Side-chain swaps in a minibinder against Aminobacterium colombiense acylphosphatase

The starting design was an 85-residue helical minibinder that sat with its third helix laid against acylphosphatase from Aminobacterium colombiense. All structures and effects on binding described here were computed, not measured.

Target sequence: MKKQVRVLITGHVQGIGFRTSVRRAARRLHVTGWVKNNIDGSVEALFQGELTDVNSLLEWCEKGPFLSCVENVESIWQPLLKEFEDFSIHFE

Starting binder sequence: MTELQRRYEALVERYGGDGSGPPPEVPEEFQLEVKERYLERFPGLSLQEESDFMDMFLLATEATDDEAREERILEEMFEVVEELQ

Modelled complex:
């Protein structure tokens, strides 16, 4: 059964290719959704997939890619209303 | 969509992959070098602009592990930023 989670990632997480790294990890784990940068310096995402795959991606986010320093990963599980077919980066 | 974003997307389309296979990894030391070169060249630009640059560079090099091609892509991206300042 697919689950959906809204994620807020704080720390030193912008300016380093974090969104692309999340996309790569999500695709490897068969997780769909999106990731974006917020103006306050945080990274926000929405992950959809099997519970175990989504949890693996959340665990990956706790570590972050090479240049990052992830301080907190906040997750809010939500009802799955619309399924995404891919994982996209929002540059907005 | 900004003109910069449009120019970056054109570069990704020309050089990048379609995301269907595992992308080659840009070495960590080259990623740090790219970030350092960006900041030296464009010290007045925002964190969001830096982030977009880094993410688009990694997307544009997704289909190649050829260092000469990676450097060419980086130089083209620098030129785009310079043209739009």
């Amino acid at each position: 059964m697919k689950k959906q989670v809204r994620v807020l990632i704080t720390g030193h997480v912008q300016g380093i290719g974090f969104r692309t790294s999340v996309r790569r990890a999500a695709r490897r784990l068969h997780v769909t959704g999106w990731v974006k940068n917020n103006i306050d310096g945080s990274v926000e995402a929405l992950f959809q997939g099997e519970l175990t795959d989504v949890n693996s991606l959340l665990e990956w986010c706790e570590k972050g890619p090479f240049l990052s320093c992830v301080e907190n990963v906040e997750s809010i599980w939500q009802p799955l209303l619309k399924e995404f077919e891919d994982f996209s980066i929002h540059f907005e | 969509m900004t003109e910069l974003q449009r120019r970056y997307e054109a570069l990704v389309e020309r050089y990048g992959g379609d995301g269907s296979g595992p992308p080659p990894e840009v070495p960590e030391e080259f990623q740090l070098e790219v970030k350092e070169r960006y900041l030296e060249r464009f010290p007045g630009l925002s964190l969001q602009e830096e982030s977009d640059f880094m993410d688009m560079f990694l997307l544009a090099t997704e289909a190649t592990d050829d260092e000469a091609r990676e450097e060419r892509i980086l130089e083209e991206m620098f030129e785009v930023v310079e043209e739009l300042q």

The binder's helix 3 ran along a target loop, Q14 to G17, and the start of the helix that follows it. Binder residues L47, E50, S51, M54 and L58 lined the loop, D52 and D55 formed salt bridges with target R19, and M56 and L59 rested against target F91. From helix 2, K35 reached the backbone of target G15 and E28 met target F66. In the binder's loops, E25 paired with target R24 and E62 with target R23. Each new design was made from the best design so far and compared with it.

Design 1. D55S was predicted to diminish binding sharply. In helix 3, the aspartate had formed a salt bridge with target R19, hydrogen-bonded to T20 and to the backbone of R19 and T20, and lain against G17 and F91. The serine variant could not be placed reliably on the target. A carboxylate suits the exposed backbone NH groups at the start of a helix, and a short, neutral serine probably could not replace it.

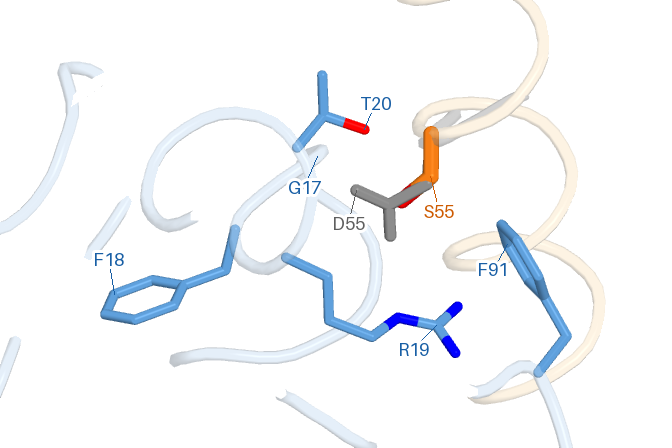
D55S laid onto the earlier design's pose, with the old side chain in gray, the new one in orange and target residues G17, F18, R19, T20 and F91 in blue. Each close-up shows one of several predicted models, with close polar atoms joined by dashes; the text counts only contacts that most of the models share.

Design 2. With D55R, predicted affinity was far lower, and no dependable pose emerged. The swap put a long, positive side chain where aspartate had paired with target R19. Repulsion and crowding may have added to the damage, but serine's similar result suggested that losing the carboxylate was enough.

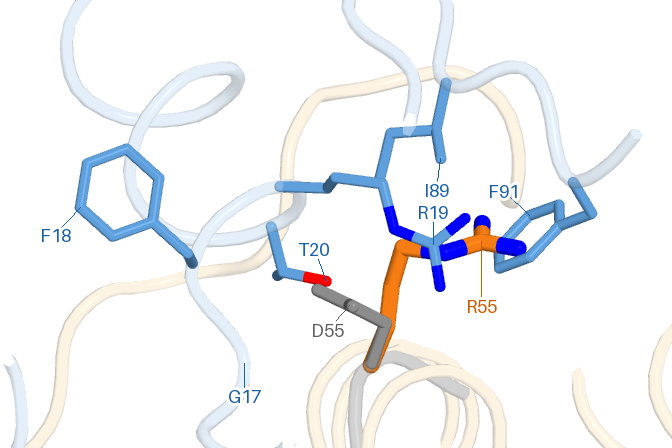
D55R superimposed on the earlier pose, with target G17 to T20, I89 and F91.

Design 3. E50D was expected to be a much weaker binder. The helix 3 glutamate had rested against target G15, and with aspartate the binder's position became uncertain. Since the charge was unchanged, the likely causes were shorter reach or aspartate's poorer fit within a helix.

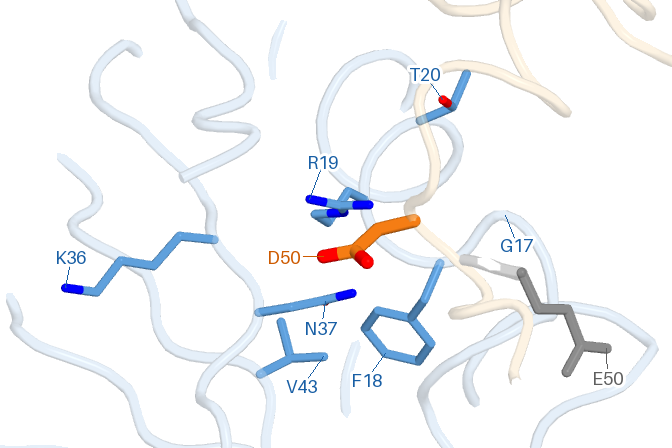
E50D laid onto the earlier pose, with target G17 to T20, K36, N37 and V43.

Design 4. L32Q underperformed in silico. This helix 2 leucine had only grazed target L67, yet the glutamine variant had no convincing pose. So light a contact explained little, though a polar amide may have suited the hydrophobic surroundings poorly.

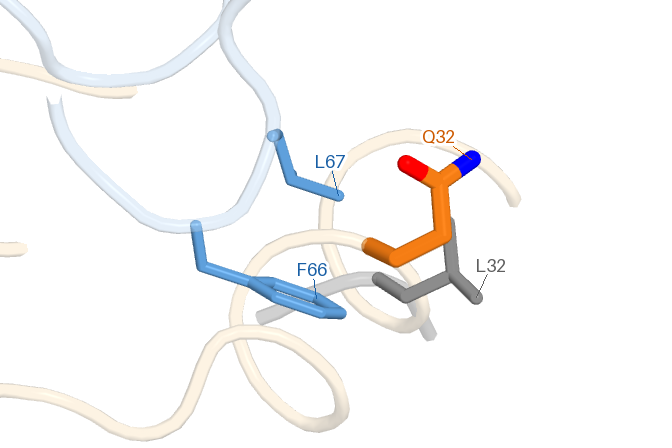
L32Q overlaid on the earlier pose, beside target F66 and L67.

Design 5. Predicted affinity was lower for L47M. Leucine, early in helix 3, had nestled against target Q14, whereas the methionine variant did not settle into a trustworthy pose. Both residues are hydrophobic, so leucine's compact, branched shape may have mattered.

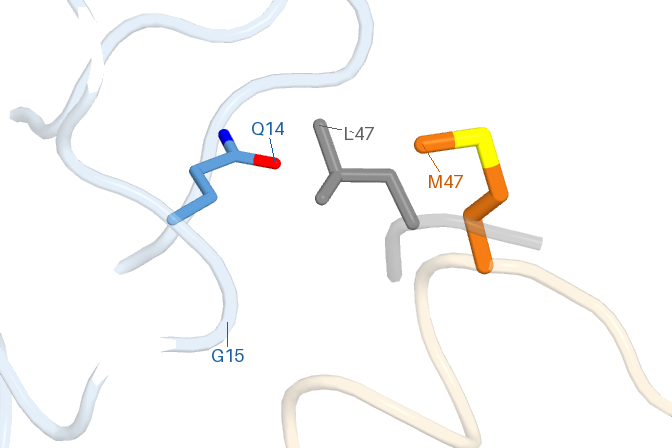
L47M beside target Q14 and G15.

Design 6. L58F left predicted binding about the same and was not kept. The helix 3 leucine had touched target G17 and T20. Phenylalanine kept only T20 of these, while its backbone hydrogen-bonded to target R24. Binder P22, P24 and V26 picked up contacts with target R24 or R28, but binder S51 lost its hydrogen bond to N37 and L59 left T20. The gains and losses apparently balanced.

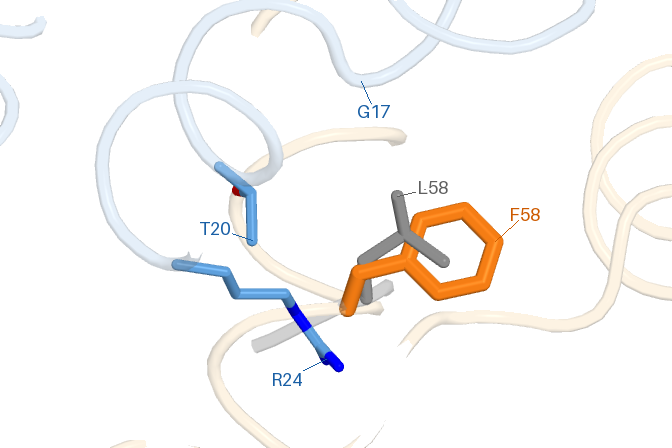
L58F with target G17, T20 and R24.

Design 7. K35R was expected to be a weaker binder. Lysine had reached from helix 2 to hydrogen-bond with the backbone of target G15, which arginine merely brushed. The positive charge remained, so the broader guanidinium group perhaps fitted less well beside the loop.

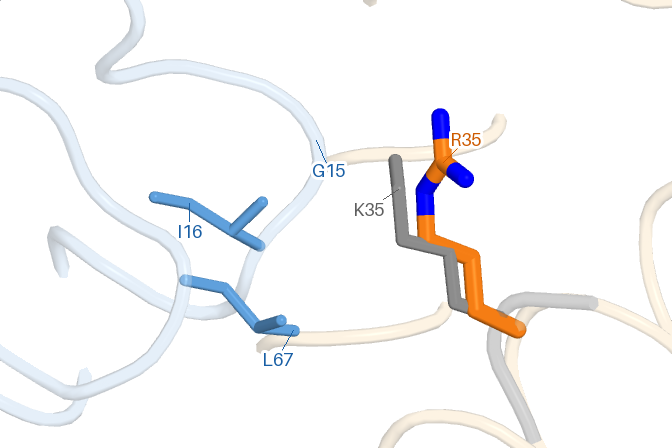
K35R near target G15, I16 and L67.

Design 8. M56Y was predicted to boost binding greatly, and it became the best design so far. Both methionine and tyrosine lay against target F91 from helix 3, so the gain did not come from a new partner. A flat, rigid ring plausibly met the phenylalanine better than a flexible chain had.

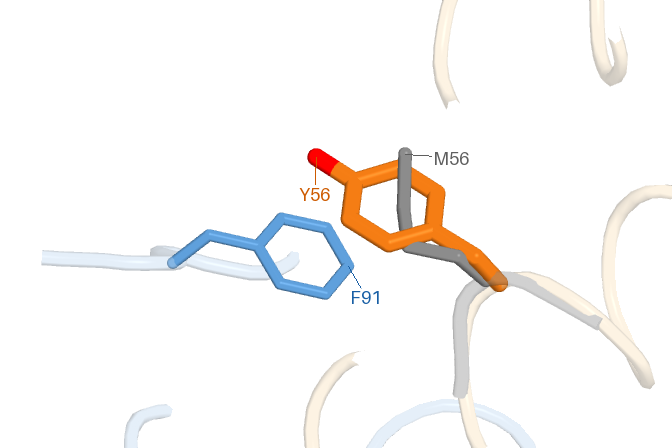
M56Y next to target F91.

Design 9. P24R outperformed the best design so far in silico and was carried forward with Y56. At this binder loop position, proline and arginine alike made only glancing contact with the target's own R24. The contacts did not explain the gain, although removing proline may have freed the loop's backbone.

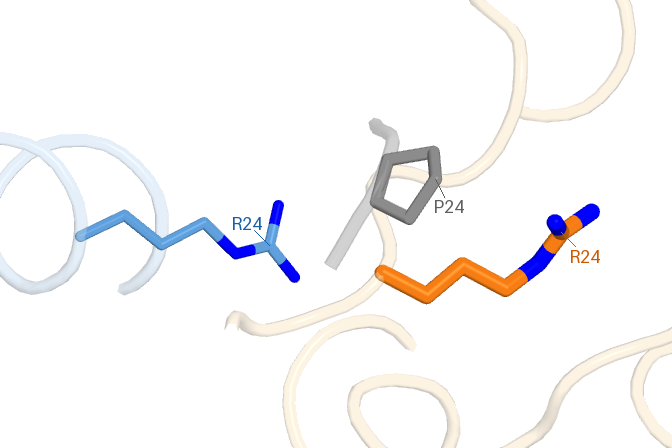
The binder's P24R swap beside the target's R24.

Design 10. E28D made no appreciable difference to predicted affinity and was set aside. Aspartate leaned on target F66 from helix 2 just as glutamate had, suggesting that this contact did not need the extra length.

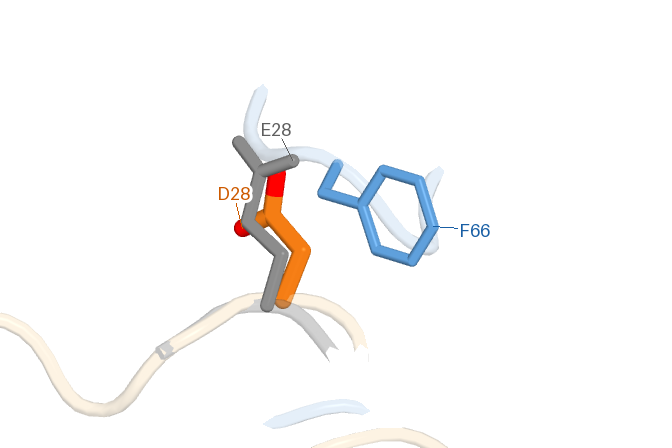
E28D beside target F66.

Design 11. G21A, E28D and E70R together gave higher predicted affinity, and all three were kept. Binder positions 21, in a loop, and 70, in helix 4, had no persistent contact with the target before or after, and position 28 stayed against F66. Elsewhere, binder E62 came to lie against target R24, and L59 drew away from target R23. E28D alone had been neutral, which pointed to the other swaps or to the combination, but no single swap could be credited.

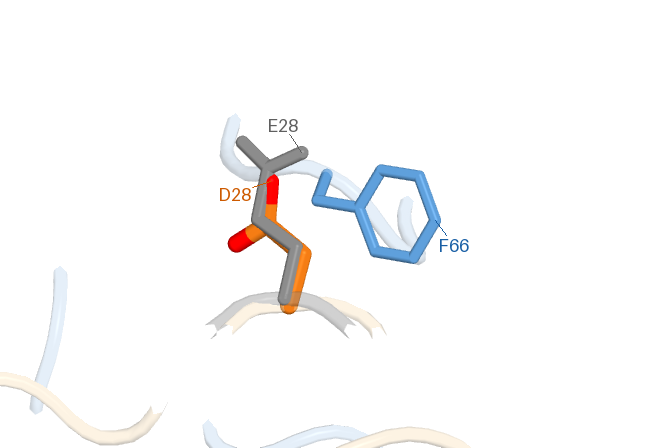
E28D, from the three-swap design, with target F66.

Design 12. Q48M was predicted to diminish binding. The helix 3 glutamine had skimmed target Q14, N37 and E92, while methionine settled against N37. A closer contact was therefore no benefit, possibly because a nonpolar side chain was a poor match for this polar patch.

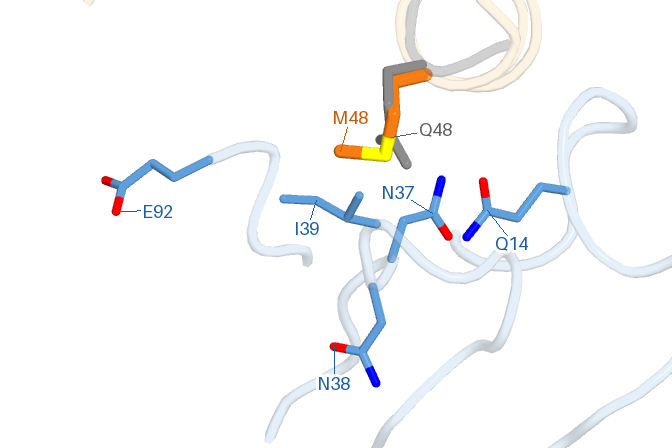
Q48M among target Q14, N37, N38, I39 and E92.

Design 13. Q48R performed about the same in silico as the best design so far, so glutamine stayed. Arginine traded the light contacts with target Q14 and N37 for one with F91 and still only brushed E92. Binder S51 lost its hydrogen bond to N37. Read alongside methionine, this suggested that position 48 preferred a polar residue without needing a particular partner.

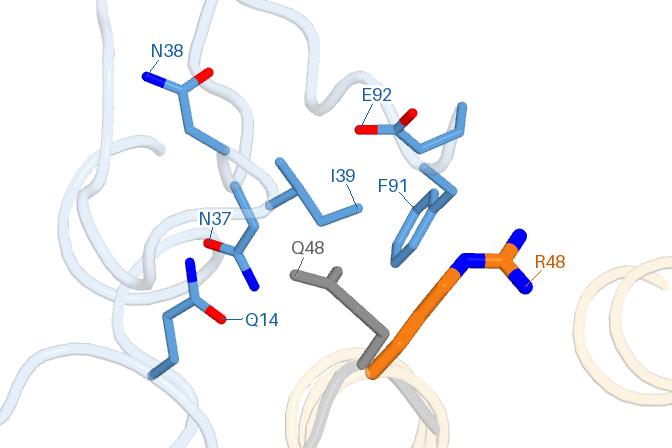
Q48R with target Q14, N37 to I39, F91 and E92.

Design 14. Predicted affinity was essentially unchanged by E50Q, which was not adopted. Glutamine kept glutamate's contact with target G15 and added a hydrogen bond to its backbone, while binder K35 lost its own bond to that backbone and its contact with I16. One donor may have stood in for the other. Given the large loss with aspartate, length seemed more important than charge at position 50.

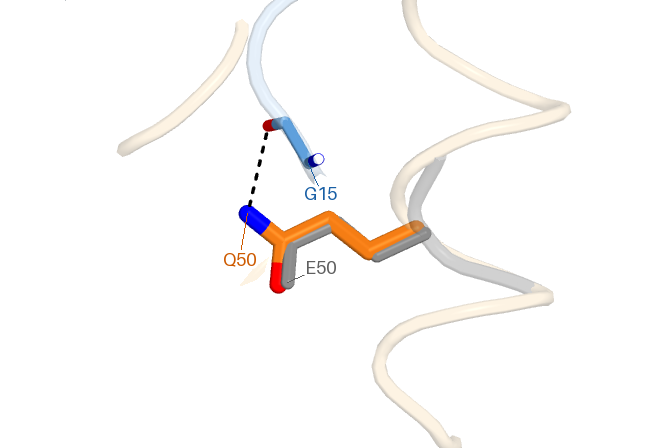
E50Q beside target G15.

Design 15. E62Y underperformed by a wide margin in silico. In the best design so far, this loop glutamate lay against target R24 and formed a salt bridge with it. Tyrosine scarcely reached that arginine, and the backbone of binder L58 lost its hydrogen bond to it. New interactions of binder G19 with target R27, E25 with R24 and D55 with T20 did not compensate. An acid beside this arginine-rich helix appeared to be valuable.

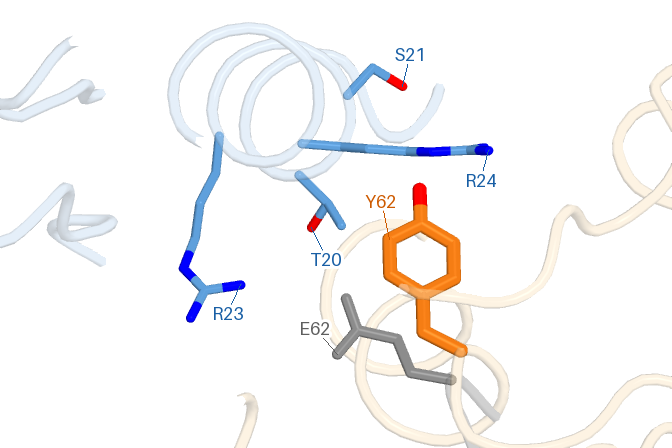
E62Y with target T20, S21, R23 and R24.

Design 16. The combination of Q48E, D52F and E62A was expected to be a far weaker binder, and it yielded no reliable pose. It removed the salt bridges from binder D52 to target R19 and from E62 to target R24, and it placed an acid at position 48, near target E92. Any of these could have hurt. Losing E62 fitted the previous result, but the effects could not be separated.

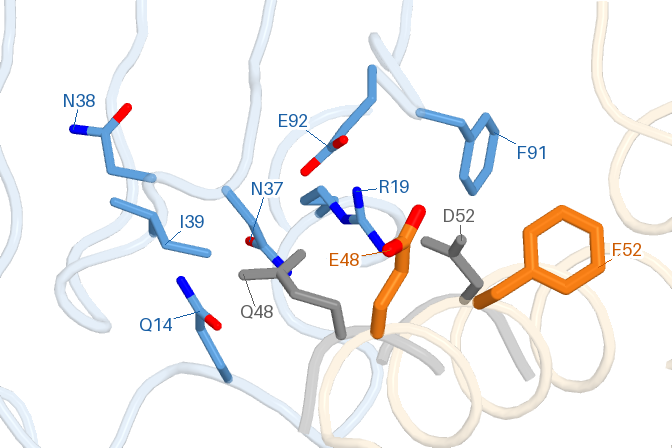
Q48E and D52F laid onto the earlier pose, with target Q14, R19, N37 to I39, F91 and E92.

Design 17. L47A was predicted to diminish binding severely. Alanine lost leucine's contact with target Q14 and found no other lasting partner. Binder K35 and M54 also came away from target I16, and E50 from G15. With methionine also unfavorable, leucine's particular size and shape probably helped seat this end of helix 3 on the loop.

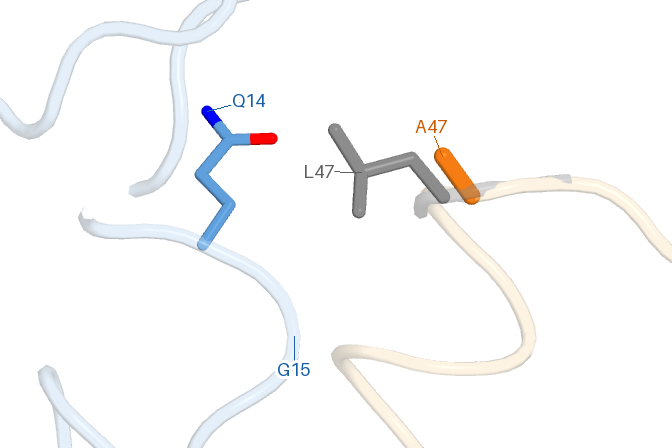
L47A near target Q14 and G15.

The best design overall was design 11, carrying G21A, P24R, E28D, M56Y and E70R. Its predicted affinity was far higher than that of the starting design, and its interface was modelled with confidence. Helix 3 remained central, while in helix 2, Q31 hydrogen-bonded to the backbone of target I16, and both Q31 and L32 lay against target L67.

Final binder sequence: MTELQRRYEALVERYGGDGSAPPREVPDEFQLEVKERYLERFPGLSLQEESDFMDYFLLATEATDDEARRERILEEMFEVVEELQ

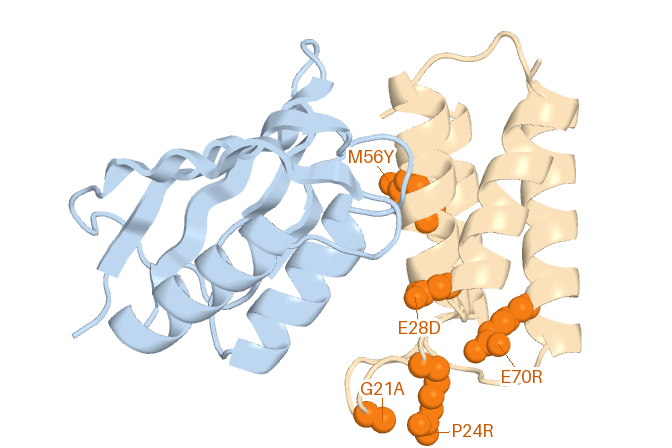
The whole final complex, with the target in pale blue, the binder in pale orange and the side chains that differ from the start as orange spheres.

Against this target, the predictions favored a binder with acids facing the arginine-bearing helix and an aromatic ring facing F91. That meant aspartate at binder position 55 for target R19 and T20, glutamate at 62 for target R24, and tyrosine at 56, the largest gain from a single swap. Binder D52 also paired with R19 but was never changed alone. Along the target's Q14 to G17 loop, shape appeared decisive: leucine at binder position 47, lysine at 35, and a side chain as long as glutamate or glutamine at 50. Leucine was preferred at 32, near target L67, and a polar residue at 48. Arginine at binder position 24 helped for reasons the contacts did not show, while 28 and 58 tolerated the swaps tried. The predictions argued against removing the acids at 55 or 62, shortening 47 or 50, and assuming that a similar side chain, such as arginine for lysine or methionine for leucine, would serve equally well beside the loop.